The target is the addiction module antidote protein from Elstera.

Target sequence: MTAPYDPADYLTTPGRIQALLEVSFEEEDAETNGYLVVGALNAIVRKRGVAEVAAAAGLNPTGLYKMLSPGRQPSIATVLRVMRALGYRLAPIRLGEAEDGAEHSQSDNDG

Starting nanobody, numbered sequentially along the chain: QVQLVESGGGSVQAGGSLRLSCAASGVLSNIIVLGWFRQAPGKQREFVAAIFLLNGWTYYADSVKGRFTITRDNAKNTMYLQMDSLKPEDTAVYYCNARDLSASGKLTKYWGQGTQVTVSS

This is the structural model for those sequences.
């Protein structure tokens, strides 16, 4: 029997944490309504330590816990504070740009 | 690599219920999302429901909220979609989906072959 998935086994390195954040933002769309990003932040903050991240973000730990709960939509200010506390800053990426080597069959830029 | 096998599709009258299953096998340690999508003839594939495995959260498309329930049996590596109060507009091929995010940051999406759900008025 294959071992059950365990989030602690996944979130063991900075590289995996960064990859989770990057994918969550990339895959987020109108149908997911921020759920992927908030879910990723919740998992990372719980792994790192809610009290530690809250202190670094200038937030109350109970408030941070509630802001990253199912069905909540934290403010952009909260997301920015948490990302900074985790060591990241947000930057826009222009839609339609493709990574080298993977974008070889698209000749139409209508996207 | 991951294999997904759907089952449980069929035909039902409006107002009825069906339960879909998705059995996962292979290397599952990097899966971060399990979900269901559907595609009706002539339409784009659309999101139905998902489980975010890192925290167990579930999420649903507005069109199915309150009627569909996604669950997971971790011991059996099987995901379920309980579909209640079915409507003719739920008629579609339903696909199981897994998102695998490797340690190097490579995202791989796996799809099952699909199972047909037909709801008669």
């Amino acid at each position: 029997m294959t071992a059950p998935y365990d989030p602690a086994d996944y979130l063991t390195t900075p590289g995996r944490i960064q990859a989770l954040l990057e994918v969550s933002f990339e895959e987020e769309d109108a149908e997911t309504n921020g759920y992927l990003v908030v879910g990723a932040l919740n998992a990372i903050v719980r792994k790192r330590g809610v009290a530690e991240v809250a202190a670094a973000a200038g937030l109350n730990p109970t408030g941070l816990y509630k802001m990253l709960s199912p069905g909540r939509q934290p403010s952009i200010a909260t997301v920015l504070r948490v990302m900074r506390a985790l060591g990241y800053r947000l930057a826009p990426i222009r839609l339609g740009e493709a990574e080298d080597g993977a974008e070889h069959s698209q000749s139409d830029n209508d996207g | 690599q991951v294999q997904l096998v759907e089952s449980g599709g069929g035909s039902v009258q409006a107002g009825g219920s069906l339960r879909l299953s998705c059995a996962a096998s292979g290397v599952l340690s990097n899966i971060i999302v399990l979900g269901w999508f559907r595609q009706a003839p002539g339409k784009q594939r659309e999101f139905v429901a998902a489980i975010f495995l890192l925290n167990g959260w579930t999420y649903y498309a507005d069109s199915v909220k309150g009627r569909f329930t996604i669950t997971r049996d971790n011991a059996k590596n099987t995901m379920y979609l309980q579909m209640d109060s079915l409507k003719p507009e739920d008629t579609a091929v339903y696909y199981c989906n897994a998102r695998d995010l490797s340690a190097s940051g490579k995202l791989t999406k796996y799809w099952g072959q699909g199972t047909q759900v037909t709801v008669s008025s």

Every structure and binding effect described here was predicted by computation, and none was measured.

## Mutant 1: N30->D/S102->G

For N30->D/S102->G, the predicted binding verdict was unfavorable. In the parent sequence, the best design so far, N30 in CDR1 hydrogen-bonded to target R16, and S102 in CDR3 grazed target Y10. The mutant could not be placed reliably on the target, so its contacts offered no explanation, and neither mutation could be singled out.

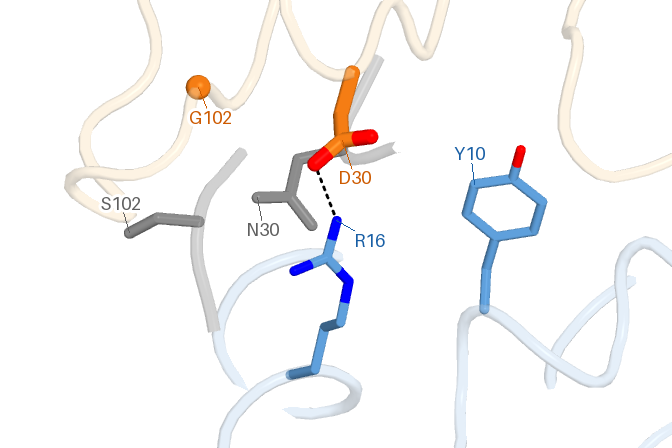
N30->D/S102->G beside target Y10 and R16, with old side chains in gray, new ones in orange and target residues in blue. Here and below, any dashes link polar atoms that lie close in one sampled model; a bond that most other predictions lack is treated as absent in the text.

## Mutant 2: L53->K

What L53->K did was sharply reduce predicted binding. L53 in CDR2 had rested against target Y5, and with lysine there, no dependable binding arrangement emerged. Leucine offers a nonpolar surface to an aromatic ring, whereas lysine brings a charge that is costly to shield from water, which may explain the loss.

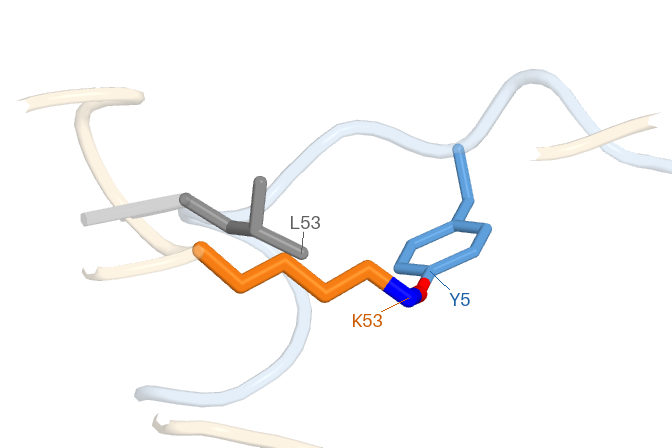
L53->K beside target Y5.

## Mutant 3: I31->L/L53->H

The modelled interaction of I31->L/L53->H lost strength against the parent sequence. I31 in CDR1 had brushed target Y5, while L31 made no lasting contact. H53 still lay against Y5, but the nanobody shifted, gaining contacts with target Y35 and L36 while I32 left target Y10 and W57 left target V38 and G39. Either mutation could have caused the shift.

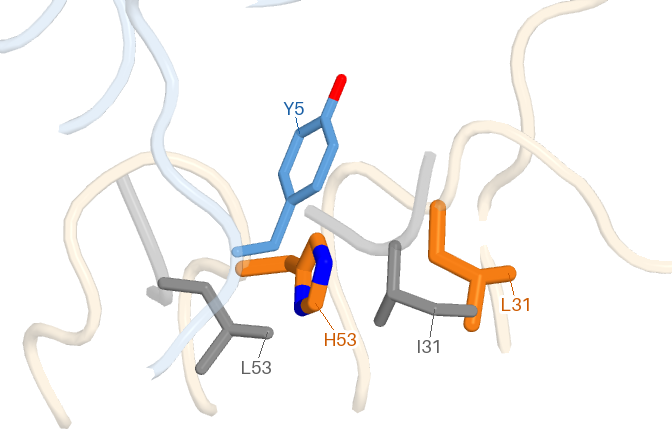
I31->L/L53->H beside target Y5.

## Mutant 4: N55->S/L101->S

Against the target, N55->S/L101->S made for a much worse predicted binder. N55 in CDR2 had hydrogen-bonded to the backbone of target G39. L101 in CDR3 had nestled among target Y10, A19, L20 and V23, with a backbone hydrogen bond to Y10. The mutant's placement was uncertain. Serine is probably too small and polar to cover that hydrophobic patch, although N55->S may also have contributed.

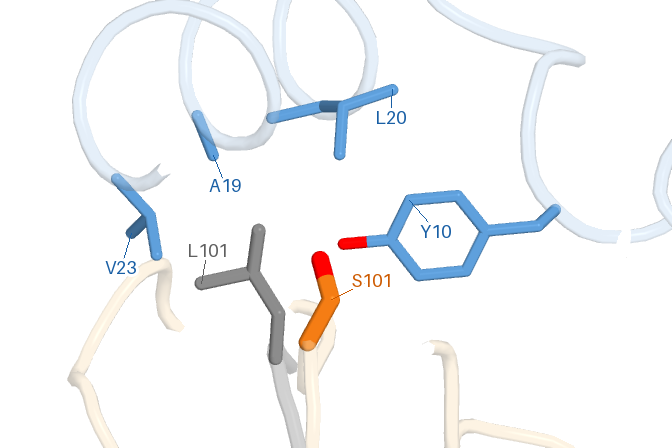
L101->S, with the mutant laid onto the parent's pose, beside target Y10, A19, L20 and V23.

## Mutant 5: R99->L

There was reason to expect that R99->L made binding stronger. R99 in CDR3 had formed a salt bridge with target E27, whereas L99 only skimmed target L36. Binder F47 and A50 settled against target Y35, while N55 lost its bond to G39 and Y59 left target T32.

A salt bridge must repay the cost of stripping water from its charges, and binder K109 already paired with E27. Closer nonpolar packing around Y35 may therefore have been worth more. This mutant became the parent sequence.

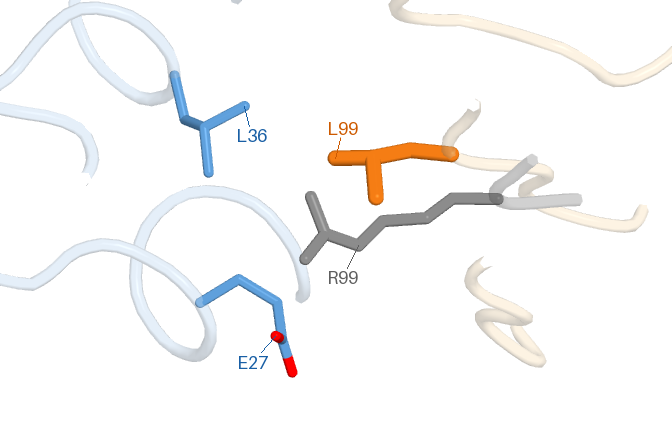
R99->L beside target E27 and L36.

## Mutant 6: N30->D/F52->N/N55->D

Looking at N30->D/F52->N/N55->D, the computed verdict was strongly favorable. D30 turned the hydrogen bond with target R16 into a salt bridge. F52 in CDR2 had lain against target L20, G39 and A40; the smaller N52 stayed on G39 and hydrogen-bonded to the backbone of target Y35. N55 had by now been bonding to target N42, and D55 instead rested on G39 and N42.

Framework residue D62 gained a hydrogen bond to target N33, although W57 left target N42 and L68. Charge pairing and a snugger CDR2 are plausible reasons for the gain, but credit could not be divided. All three mutations were carried forward, including N30->D, which had been part of the less favorable mutant 1.

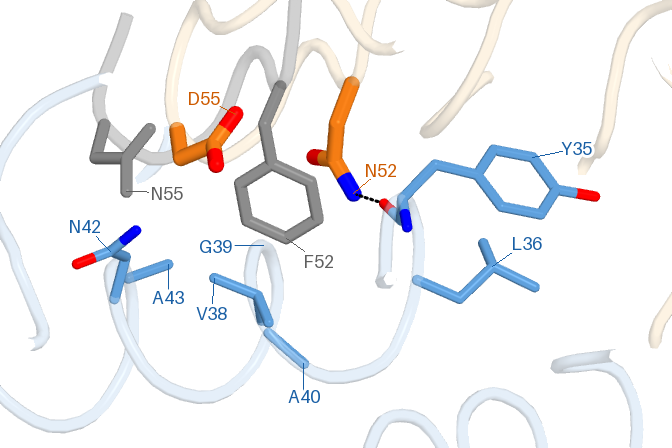
F52->N/N55->D beside target Y35, G39, A40 and N42.

## Mutant 7: L107->I

L107->I cut predicted binding severely. L107 in CDR3 had touched target V23 and E27, but I107 reached only V23. Farther off, W57 regained N42 and L68, while N52 lost its bond to the Y35 backbone. Isoleucine branches closer to the backbone than leucine, so the loss probably reflected shape rather than hydrophobicity.

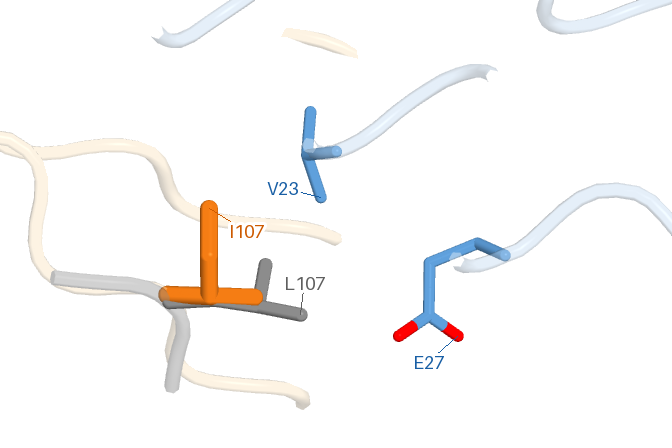
L107->I beside target V23 and E27.

## Mutant 8: S102->G

The interaction computed for S102->G was far weaker than that of the parent sequence. S102 had only grazed target Y10 and R16. G102 held no persistent contact, and binder L54 came away from target Y5. Glycine can loosen a loop, but these small contact changes did not explain so large a drop.

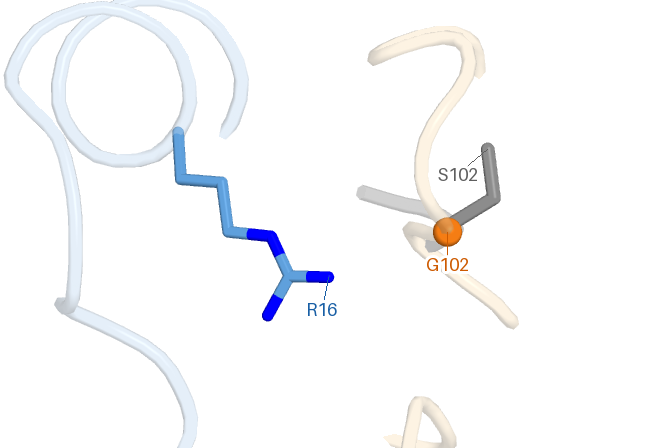
S102->G beside target R16.

## Mutant 9: V33->A/S102->G

V33->A/S102->G made for an essentially unchanged binder in the prediction. A33 in CDR1 lay against target Y35 just as V33 had, G102 brushed target Y10, and L54 picked up target P7. Compared with mutant 8, adding V33->A appeared to offset the glycine's cost, though the contacts did not show how. The parent sequence was kept.

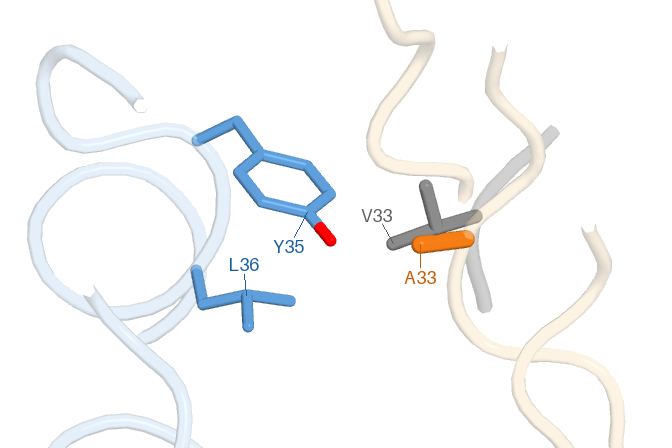
V33->A beside target Y35 and L36.

## Mutant 10: V33->A/G105->R

There was reason to expect that V33->A/G105->R made binding much weaker. G105 in CDR3 had scarcely met target A19. R105 lay along target Q18 and A19, hydrogen-bonded to Q18 and formed a salt bridge with target E22.

However, A33 now only grazed Y35, N52 lost its bond to the Y35 backbone, and Y59 left target G34. The bulky arginine may have won its contacts by unseating CDR2, although it was never tested alone.

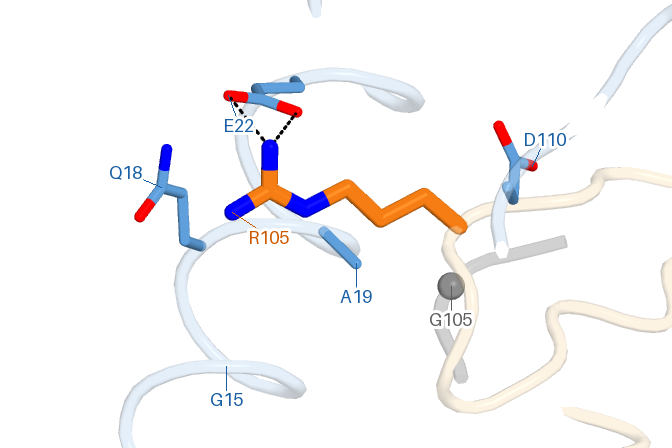
G105->R beside target Q18, A19 and E22.

## Mutant 11: V33->A/T58->P

For V33->A/T58->P, the predicted verdict was favorable. A33 preserved valine's contact with target Y35, and L101 added one with target A19. Position 58 in CDR2 had no sustained target contact as either threonine or proline. Proline restricts the backbone and might have steadied the neighboring W57 and Y59, but neither mutation was isolated. Both entered the parent sequence.

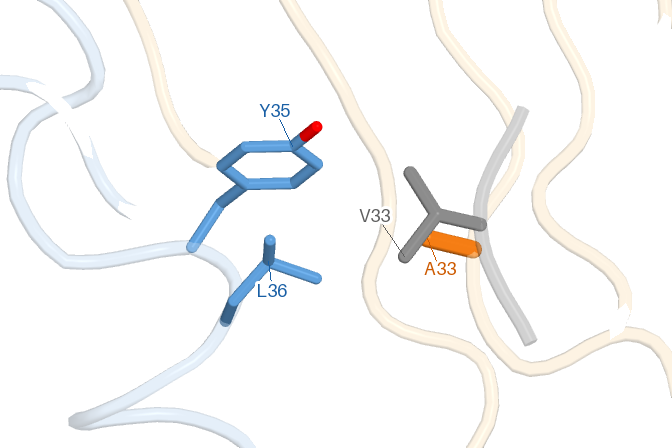
V33->A beside target Y35 and L36.

## Mutant 12: L54->I/D55->N

What L54->I/D55->N did was reduce modelled binding. L54 in CDR2 had covered target Y5, P7, Y10 and L20. I54 kept Y10 and L20 but traded Y5 and P7 for target L11 and A43. N55 retained the contacts of D55, including hydrogen bonds with target N42 and R46, and added A43. Binder Y59 lost its bond to the G39 backbone. Removing a negative charge near R46 may have mattered, as may the altered packing at 54.

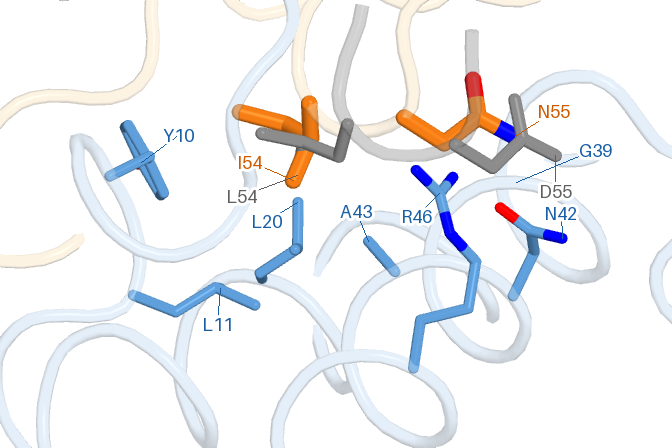
L54->I/D55->N beside target Y10, L11, L20, N42, A43 and R46.

## Mutant 13: G26->S/I32->W/L101->T

The predicted interaction of G26->S/I32->W/L101->T fell far below that of the parent sequence. G26 in CDR1 had bonded through its backbone to target T2, while I32 and L101 had shared target Y10 and L20. No trustworthy complex emerged. Tryptophan may have crowded this patch and threonine underfilled it. As in mutant 4, a small polar residue at 101 accompanied a large loss, but again other mutations came with it.

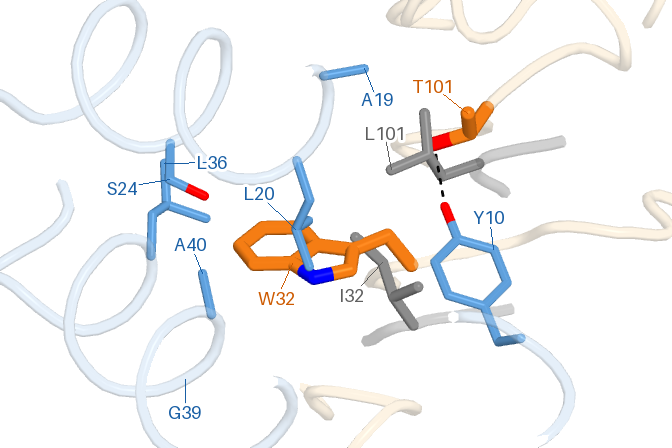
I32->W/L101->T beside target Y10, A19 and L20.

## Mutant 14: L54->V

Against the target, L54->V made for about as good a predicted binder as the parent sequence, which was retained. V54 gave up target Y5, P7 and Y10, kept L20, and reached L11 and A43. This site apparently accepted more than one way of packing an aliphatic side chain. That hinted, without proving it, that D55->N had contributed to the loss in mutant 12.

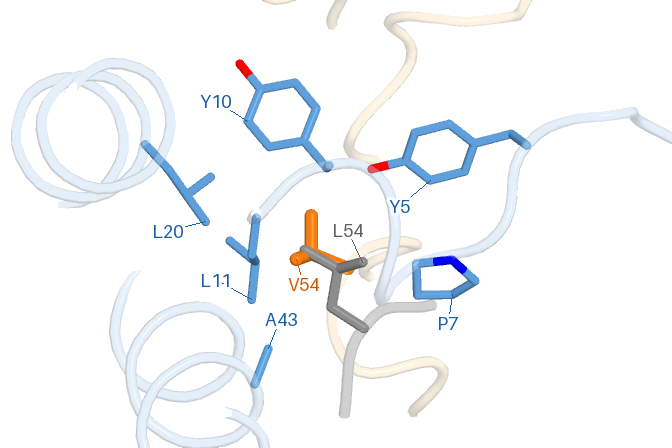
L54->V beside target Y5, P7, Y10, L11, L20 and A43.

## Mutant 15: Y59->H

Y59->H was expected to make binding weaker. Y59 in CDR2 had stretched across target G34, Y35 and V38 and hydrogen-bonded to the G39 backbone. Of these, H59 kept only Y35. Histidine was probably too short to span this surface, and a new backbone hydrogen bond from L101 to target R16 did not make up the difference.

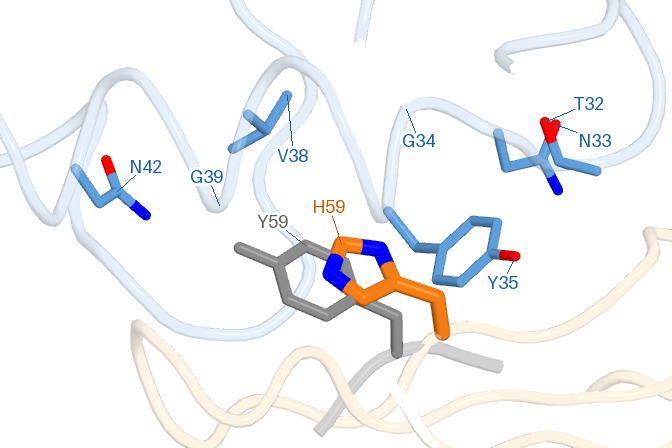
Y59->H beside target G34, Y35, V38 and G39.

## Mutant 16: S29->Y

Looking at S29->Y, the computed verdict was neutral. S29 in CDR1 had lightly touched target Y5 and Y10, and Y29 merely brushed Y5. The larger ring apparently found little to rest against at this edge of the interface, and the parent sequence stayed.

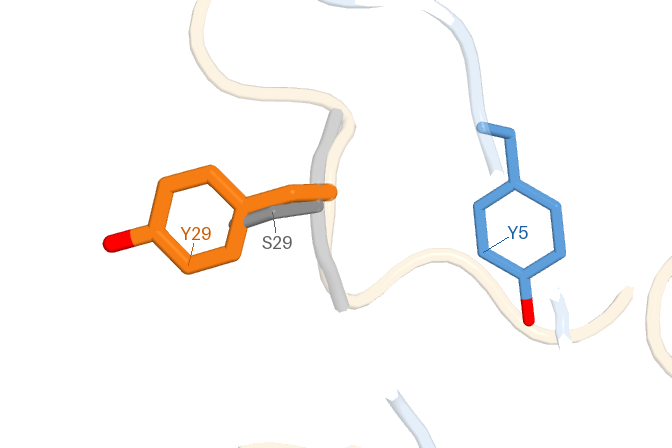
S29->Y beside target Y5.

## Mutant 17: G26->N/A50->I/A103->E

G26->N/A50->I/A103->E greatly reduced predicted binding. N26 lost the backbone bond that G26 had made to target T2. In CDR2, I50 met target L36 where A50 had met Y35. In CDR3, E103 pressed against target R16, which A103 had only skimmed, but formed no salt bridge. The nanobody shifted, taking A33 off Y35 and both N52 and D55 off G39. Extra bulk at 50 may have forced the move, though the mutations could not be separated.

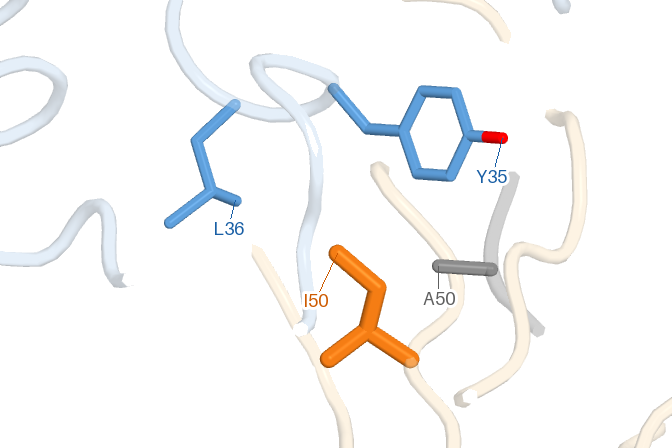
A50->I beside target Y35 and L36.

## The best design and what the target favors

The best design was mutant 11, which carried N30->D/V33->A/F52->N/N55->D/T58->P/R99->L. It was predicted to bind far better than the starting nanobody, with a confidently modelled interface.

Final sequence: QVQLVESGGGSVQAGGSLRLSCAASGVLSDIIALGWFRQAPGKQREFVAAINLLDGWPYYADSVKGRFTITRDNAKNTMYLQMDSLKPEDTAVYYCNALDLSASGKLTKYWGQGTQVTVSS

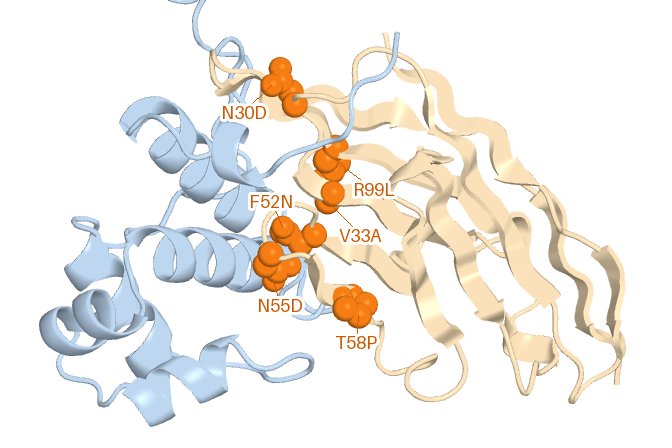
The final complex, with the target in pale blue, the binder in pale orange and side chains that differ from the start as orange spheres.

The predictions favored aliphatic side chains over the target's hydrophobic surface: binder I32 and L101 around target Y10 and L20, L53 on target Y5, and leucine rather than isoleucine at 107, against target V23 and E27. Position 54 accepted leucine or valine.

Around target Y35 to G39, the favored design had small residues at 33 and 50, F47 for packing, and N52 and Y59 bonding to the target backbone. Leucine was preferred to arginine at 99. Its charged residues faced complementary partners, with D30 at target R16, D55 near target R46 and K109 at target E27.

The predictions argued against lysine at 53, histidine at 59 and glycine at 102 alongside V33. Less certainly, they discouraged small polar residues at 101 and added bulk at 32, 50 or 105. New contacts were no advantage when they came with the loss of CDR2's hold on target Y35 and G39.